# Antibody Fv variants against a prephenate dehydratase domain-containing protein

Target, a prephenate dehydratase domain-containing protein from Sulfolobaceae (residues unprefixed): MKVDPDGIYYLGPKGSFSHEVALRLEGDHVELPTISEIFESVSKGGVGIVPVENTLEGPVNETLDNLYTREDIFVNQRIDTKIDLVLASRYDVELPLVKRVYSHNHAIHEARNTLSKLGLSNFIPVNSTSKAAQLAAEDRESAAICSKFAANIYGLKVLRDNIQDGVNITRFLVISKQLTKAGEKNHTSIYGTRYPWFSIQGLGEILSSQR

Starting Fv (heavy chain H:, light chain L:, each numbered sequentially): VH: EVQLQQSGPELVKPGASVKMSCKASGYTLTSRLIHWVKQKPGQGLEWIGYIAISTDVKKYNEKFKGKATLTSDKSSSTAYMELSSLTSEDSAVYYCARKGSSGYWGQGTLVTVSA VL: DIVMTQSPATLSVTPGDRVSLSCRASQSIYNYLHWYRQKSHESPRLLIKYASTLLSGIPSRFSGSGSGSDFTLSINSVEPEDVGVYYCQNGIFDPATFGSGTKLEIK

Computed backbone of the complex, before any changes:
Amino acid sequence: MKVDPDGIYYLGPKGSFSHEVALRLEGDHVELPTISEIFESVSKGGVGIVPVENTLEGPVNETLDNLYTREDIFVNQRIDTKIDLVLASRYDVELPLVKRVYSHNHAIHEARNTLSKLGLSNFIPVNSTSKAAQLAAEDRESAAICSKFAANIYGLKVLRDNIQDGVNITRFLVISKQLTKAGEKNHTSIYGTRYPWFSIQGLGEILSSQR
Amino acid sequence: EVQLQQSGPELVKPGASVKMSCKASGYTLTSRLIHWVKQKPGQGLEWIGYIAISTDVKKYNEKFKGKATLTSDKSSSTAYMELSSLTSEDSAVYYCARKGSSGYWGQGTLVTVSA
Amino acid sequence: DIVMTQSPATLSVTPGDRVSLSCRASQSIYNYLHWYRQKSHESPRLLIKYASTLLSGIPSRFSGSGSGSDFTLSINSVEPEDVGVYYCQNGIFDPATFGSGTKLEIK
Repeated sequence: MKVDPDGIYYLGPKGSFSHEVALRLEGDHVELPTISEIFESVSKGGVGIVPVENTLEGPVNETLDNLYTREDIFVNQRIDTKIDLVLASRYDVELPLVKRVYSHNHAIHEARNTLSKLGLSNFIPVNSTSKAAQLAAEDRESAAICSKFAANIYGLKVLRDNIQDGVNITRFLVISKQLTKAGEKNHTSIYGTRYPWFSIQGLGEILSSQR
Repeated sequence: EVQLQQSGPELVKPGASVKMSCKASGYTLTSRLIHWVKQKPGQGLEWIGYIAISTDVKKYNEKFKGKATLTSDKSSSTAYMELSSLTSEDSAVYYCARKGSSGYWGQGTLVTVSA
Repeated sequence: DIVMTQSPATLSVTPGDRVSLSCRASQSIYNYLHWYRQKSHESPRLLIKYASTLLSGIPSRFSGSGSGSDFTLSINSVEPEDVGVYYCQNGIFDPATFGSGTKLEIK
């Protein structure tokens, strides 16, 4: 039986890594502001994309809490995504003229050595790399640390590519009310004791083997 | 097979409102994300917005906020669009469509705004 | 908003000609570009999804190519039934804007 979902729900804002991952799936992509709202929509018939684990931030507790409490939602796919960062600005500005660098604290830390070598030092923490891209789009003397995808959405020019110091991976889950054939072989439910193949330990083992 | 059946043509006066319907039916009824598109006579296509029938999640093109209101009825698999404060600029054919892999379109609803 | 620019506005051809219709997005939309044809007095019909994927039932003389911001719909041997207006659509970003269309007609 072919699943024809209401939509593919992803965690906003527009330009998030979740957005970029969701676009790998064919369908209508629908932004939602919270992970819990994604689970609620999926319980009504959609397909969801949620982060579950990240090498820098660890487990995503809101995802795990919802997986634990919602018996009717299945994990059908895992997507591990390398988090690649760019430095981007509204204009093709020369680096010495950049007065402010917006990003999330974790992105700033991940790019710290590269940013120092470029002579950049005035970092302004914000809630997401997508928000950083939004702010830089409105500030002629600034740059953002964000994905190339977010830079494209907000009309920024990439000043430097691949500025991250090391490998950073986020694990995303594809969730729905309907278990696919692949999910039946691996897992029939994802709350409680039913999801060992996508545990945090599994992600840690993958990341360790890539070093 | 999936079908989108739209309500019939409307002749309305300036300043009034009109509400049209788009009923989804067919072999698989689980996908109910309905897009709305405007086409003025002899002109191109304008995206208005969408509504997910089962979840009531909706999105509007900013140009149509305040003009169009999208609602749905889960039990009948029907999406609705209401146009308010009608002017001659609102005279058009309005399509509902199911985007994505299937690409089904309704037959269109003609709205004519005439004094 | 992403502006979708189609060219030419009108294309007059002889049956059997190979034709190409251009669509340019004002910024990258990756491969999320859809092509529609609208015949006179009909609803639009999806021909090509995701830049290059032909829908079931569409003749193989139709093809799509491109990625990023530049896209092409090609018909390798135009038939009289191919007349109509062809629209491209941004399939990734809101608002899901359409191009202004290319009218294909037979001389």

All structures and changes in binding were computed, and none was measured.

## H:p.Lys59Glu and L:p.Tyr32Arg

In the starting design, the first baseline, H:Lys59 lay near the like-charged target Lys14, while L:Tyr32 rested against Leu23 and hydrogen-bonded to its backbone. The variant scored far below the baseline and could not be placed reliably. Losing the ring beside Leu23 may have outweighed any relief of repulsion.

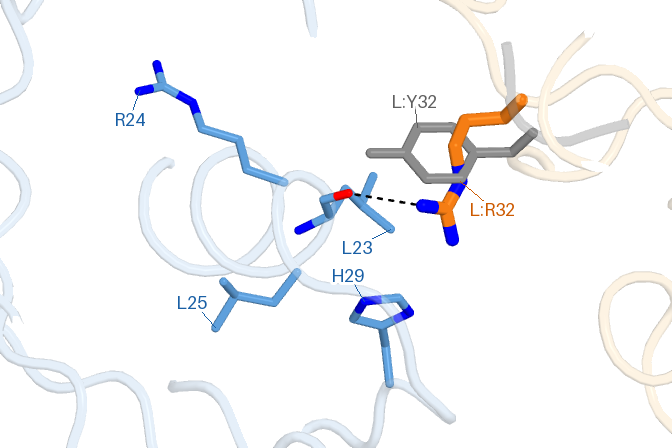
L:p.Tyr32Arg near Leu23, Arg24, Leu25 and His29, with the old side chain gray, the new one orange and target residues blue. Here and below, any dashes link polar atoms that lie close in one sampled model; the text goes by what most predictions agree on, which may be fewer bonds.

## H:p.Thr30Arg and H:p.Lys99Tyr

H:Thr30 had no lasting target contact, and H:Lys99 only grazed Asp28. Together the mutations were expected to hurt. The binding mode became uncertain, perhaps because of added bulk or the loss of a positive charge near an aspartate.

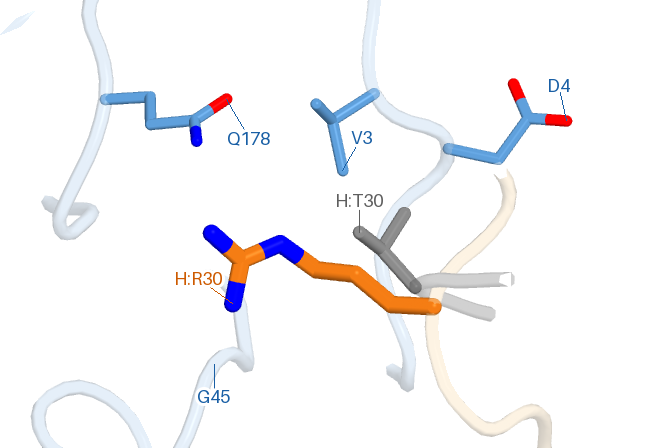
H:p.Thr30Arg with Val3, Asp4, Gly45 and Gln178.

## H:p.Tyr50Val and L:p.Tyr50Gly

H:Tyr50 leaned on Val30, while L:Tyr50 lay against Glu26 and hydrogen-bonded to the Gly27 backbone. This pair scored far below the baseline. No dependable complex emerged, plausibly because two broad aromatic surfaces had gone at once.

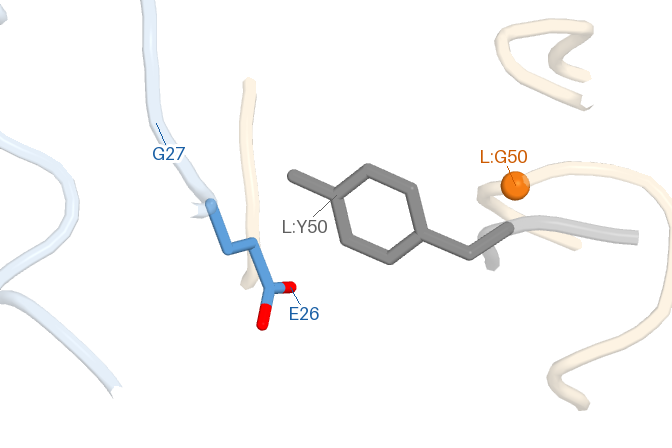
L:p.Tyr50Gly with Glu26 and Gly27.

## H:p.Thr30Phe

An aromatic ring replaced H:Thr30, which had no persistent partner on the target. This single mutation was expected to hurt badly and left the pose unresolved. No lost contact explained it, though the ring may have crowded the target or distorted CDR-H1.

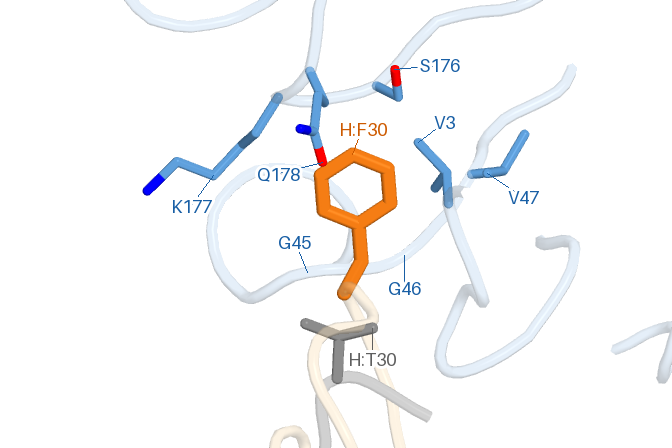
H:p.Thr30Phe laid onto the earlier design's pose, with Val3, Gly45, Val47 and Gln178 among the target residues.

## H:p.Thr55Val and L:p.Tyr50Ile

H:Thr55 hydrogen-bonded to Tyr9 and sat against Ser41 and Lys44, and L:Tyr50 engaged Glu26 and Gly27. The score fell far below the baseline, with no trustworthy placement. Both replacements lacked hydroxyls, so lost hydrogen bonds were a likely cause.

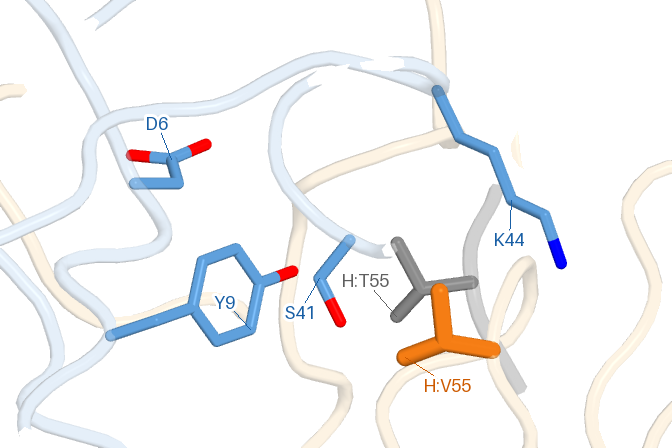
H:p.Thr55Val with Asp6, Tyr9, Ser41 and Lys44.

## H:p.Ala52Asn and H:p.Ile53Lys

Both original CDR-H2 residues brushed Asp6, and H:Ala52 also brushed Tyr9. Changing them was expected to hurt severely. The model found no convincing pose, suggesting that larger polar groups fitted this loop poorly.

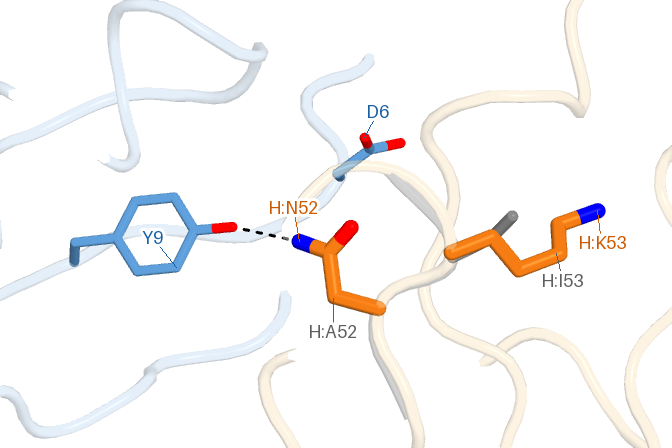
H:p.Ala52Asn and H:p.Ile53Lys with Asp6 and Tyr9.

## H:p.Ser54Tyr

H:Ser54 formed a hydrogen bond with Asp6. The variant scored about level with the baseline, which was retained. The tyrosine lost that bond and only skimmed Lys44, so the bond was apparently dispensable.

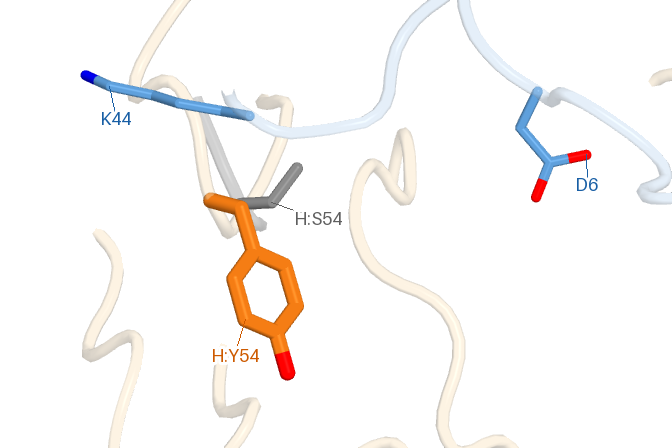
H:p.Ser54Tyr with Asp6 and Lys44.

## L:p.Tyr32Val

L:Tyr32 held Leu23 through both packing and a hydrogen bond to its backbone. Valine scored below the baseline and scarcely reached Leu23. H:Lys99 gained a salt bridge with Asp28, and H:Ser54 and L:Tyr30 bonded to the backbones of Lys44 and Phe149, respectively. These gains seemingly could not replace the tyrosine's reach and hydroxyl.

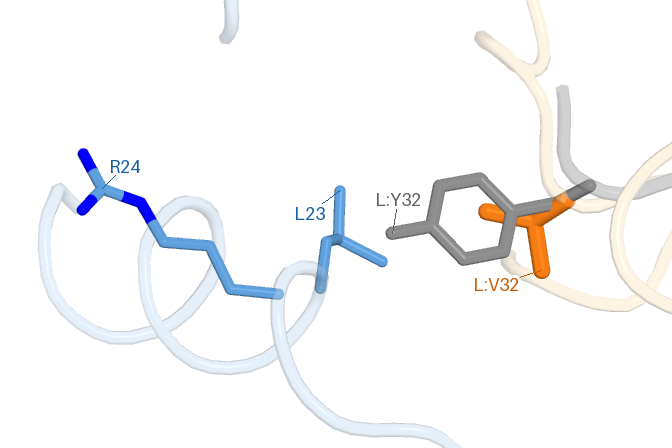
L:p.Tyr32Val with Leu23 and Arg24.

## H:p.Thr30Lys and L:p.Tyr50Thr

H:Thr30 made no steady contact, whereas L:Tyr50 met Glu26 and Gly27. The combination was expected to hurt, and its placement was doubtful. Either mutation could have been responsible, since every variant that enlarged H:Thr30 or shrank L:Tyr50 had scored lower.

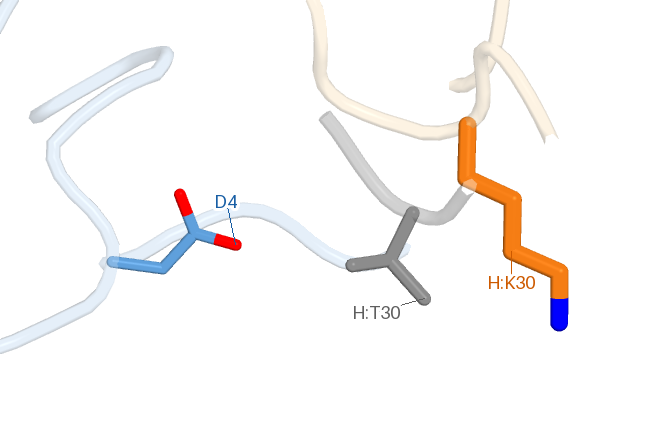
H:p.Thr30Lys with Asp4.

## H:p.Leu33Val

H:Leu33 in CDR-H1 pressed against Asp6 and Asp28. The variant scored above the baseline and replaced it. Valine kept only the Asp28 contact, H:Val57 gained contact with Val30, and L:Tyr50 lost its bond to Gly27. A shorter side chain may have let the heavy chain settle more comfortably beside the two aspartates.

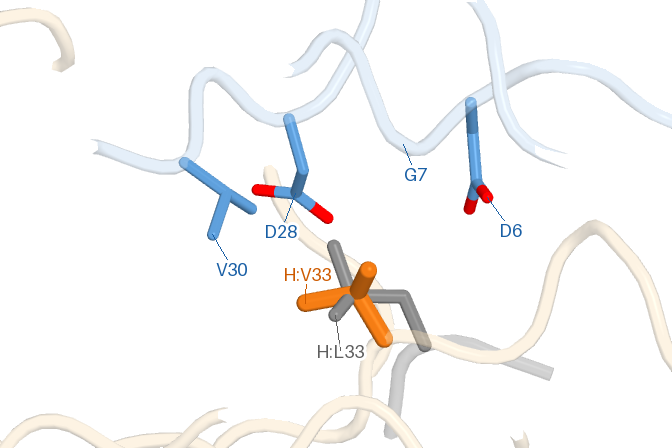
H:p.Leu33Val with Asp6, Gly7, Asp28 and Val30.

## H:p.Val33Glu and H:p.Arg98Asn

H:Val33 touched Asp28, and H:Arg98 in CDR-H3 formed salt bridges with Asp4 and Asp6. These mutations scored far below the new baseline. No reliable pose remained, probably because a negative charge was added and a positive one removed opposite an acidic patch.

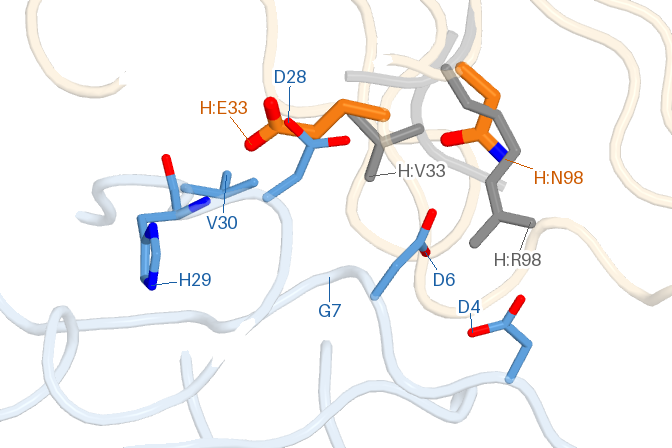
H:p.Val33Glu and H:p.Arg98Asn laid onto the earlier design's pose, with Asp4, Asp6 and Asp28 among the target residues.

## H:p.Leu29Ser and L:p.Ile92Leu

H:Leu29 had no regular target contact, and L:Ile92 in CDR-L3 lay against Leu23. The pair was expected to help and was carried forward alongside H:Val33. H:Ser29 lightly touched Val3 and Asp4, while L:Leu92 preserved the hydrophobic contact with Leu23. These small differences did not explain the gain or show which mutation supplied it.

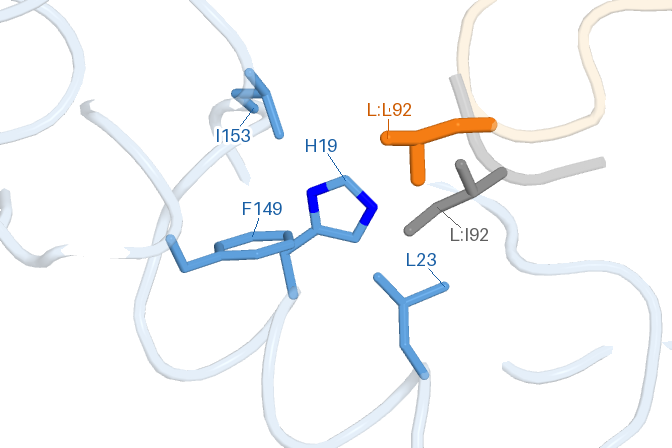
L:p.Ile92Leu with His19, Leu23, Phe149 and Ile153.

## H:p.Val33Asn and H:p.Ala52Val

H:Val33 now contacted both Asp6 and Asp28, with a hydrogen bond from its backbone to Asp6, while H:Ala52 grazed Tyr9. The variant scored far below the baseline. H:Asn33 retained only the Asp28 contact, and H:Val52 brushed Tyr9 and Val30. H:Thr55 and H:Val57 lost their packing against Tyr9, and H:Val57 also left Val30, suggesting that added bulk had displaced CDR-H2.

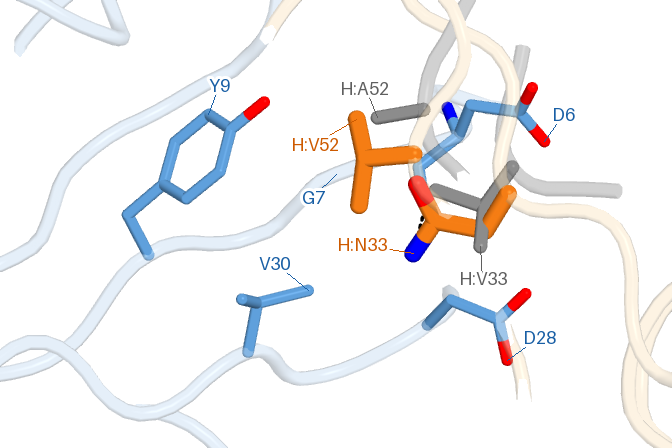
H:p.Val33Asn and H:p.Ala52Val with Asp6, Gly7, Tyr9, Asp28 and Val30.

## H:p.Arg32Lys and H:p.Val33Asn

H:Arg32 had only a glancing contact with Asp6, and H:Val33 engaged Asp6 and Asp28. This combination was expected to hurt greatly. H:Lys32 skimmed Asp4 and Asp6, and H:Arg98 gained packing against Asp6. H:Asn33 hydrogen-bonded to Asp28 but lacked valine's hold on Asp6, a loss that may have contributed.

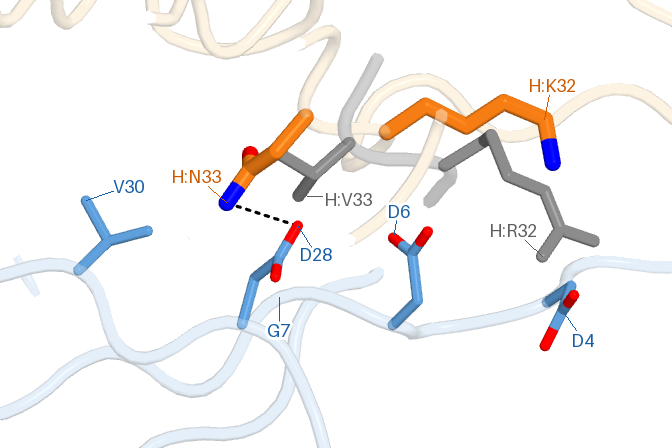
H:p.Arg32Lys and H:p.Val33Asn with Asp4, Asp6, Gly7, Asp28 and Val30.

## H:p.Val33Asn and H:p.Gly100Trp

H:Val33 lay against both aspartates and bonded to Asp6 through its backbone, while H:Gly100 had no stable contact. The variant scored above the baseline, and both mutations were kept.

H:Asn33 preserved valine's contacts and added a hydrogen bond to Asp28, which H:Trp100 only grazed. H:Ser31 gained contact with Pro5 and bonds to the Asp6 and Gly7 backbones. Packing was lost between H:Val57 and Val30, H:Lys99 and Asp28, and L:Asp94 and Lys14. The richer CDR-H1 network may have driven the gain, but neither mutation was tested alone, and asparagine had fared poorly with other partners.

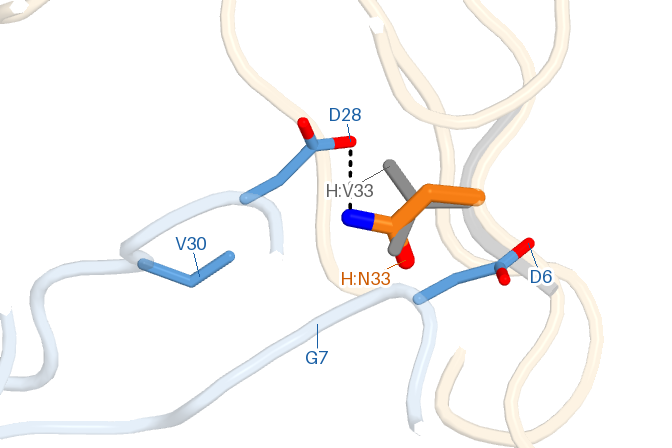
H:p.Val33Asn with Asp6, Gly7, Asp28 and Val30.

## H:p.Ala52Leu and L:p.Phe93Tyr

H:Ala52 lightly touched Tyr9, and L:Phe93 rested against Lys14 and Ile153. The score dropped far below the baseline. H:Leu52 met Tyr9 more fully, and L:Tyr93 added a bond to the Ile153 backbone. H:Arg32 gained contacts with Asp6 and H:Lys99 with Asp28, but H:Ser31 lost its hold on Pro5, Asp6 and Gly7. Bulk at heavy position 52 may have shifted the loops, though its effect was not isolated.

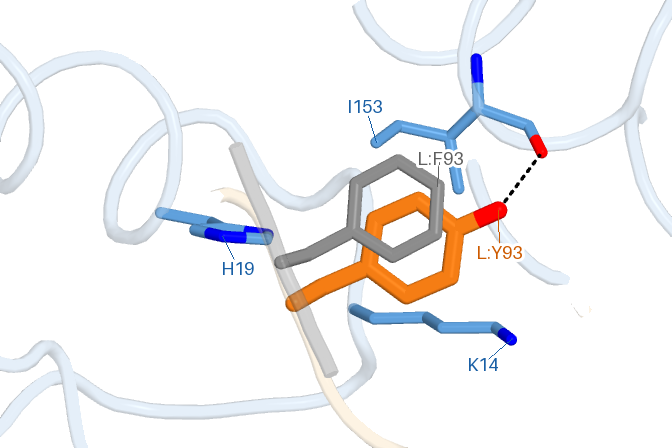
L:p.Phe93Tyr with Lys14, His19 and Ile153.

## The final design

The best design carried H:p.Leu29Ser, H:p.Leu33Asn (by way of valine), H:p.Gly100Trp and L:p.Ile92Leu. It scored far above the start, with a confidently predicted interface.

Final sequence: VH: EVQLQQSGPELVKPGASVKMSCKASGYTSTSRNIHWVKQKPGQGLEWIGYIAISTDVKKYNEKFKGKATLTSDKSSSTAYMELSSLTSEDSAVYYCARKWSSGYWGQGTLVTVSA VL: DIVMTQSPATLSVTPGDRVSLSCRASQSIYNYLHWYRQKSHESPRLLIKYASTLLSGIPSRFSGSGSGSDFTLSINSVEPEDVGVYYCQNGLFDPATFGSGTKLEIK

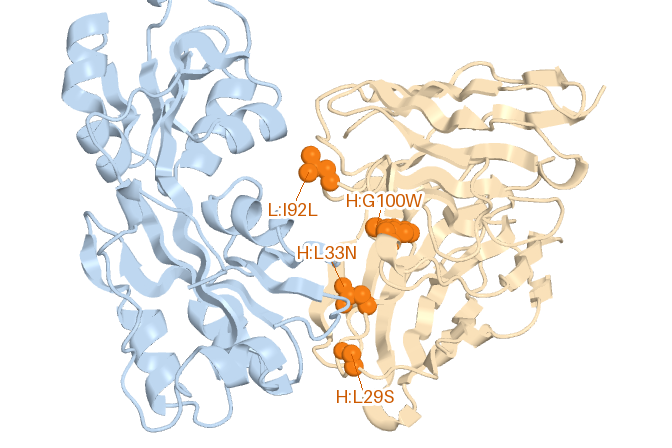
The whole final complex, with the target pale blue, the binder pale orange and side chains that differ from the start as orange spheres.

## What the predictions favored

At the acidic patch of Asp4, Asp6 and Asp28, the predictions favored positive charges and hydrogen-bond donors. H:Arg98 and H:Lys99 supplied salt bridges, H:Asn33 and H:His35 bonded to Asp28, and H:Ser31 held the neighboring backbone. Heavy position 33 suited a compact, neutral residue: valine, or asparagine when accompanied by H:Trp100. Nearby, Tyr9 took a hydrogen bond from H:Thr55, and Val30 met the ring of H:Tyr50.

On the light-chain side, Leu23 favored the ring and hydroxyl of L:Tyr32, with an aliphatic residue at light position 92. L:Tyr30 and L:Phe93 gave aromatic cover to Phe149 and Ile153, while L:Gln27 and L:Ser28 hydrogen-bonded to Asn152. Glu26 paired with the charge of L:Lys49, the ring of L:Tyr50 and the polar H:Ser101.

The predictions disfavored enlarging H:Thr30 or H:Ala52, replacing the interface tyrosines, and making the binder more negative opposite the aspartates. Most of these cautions came from paired mutations, and only H:p.Thr30Phe and L:p.Tyr32Val were shown to lower the score alone.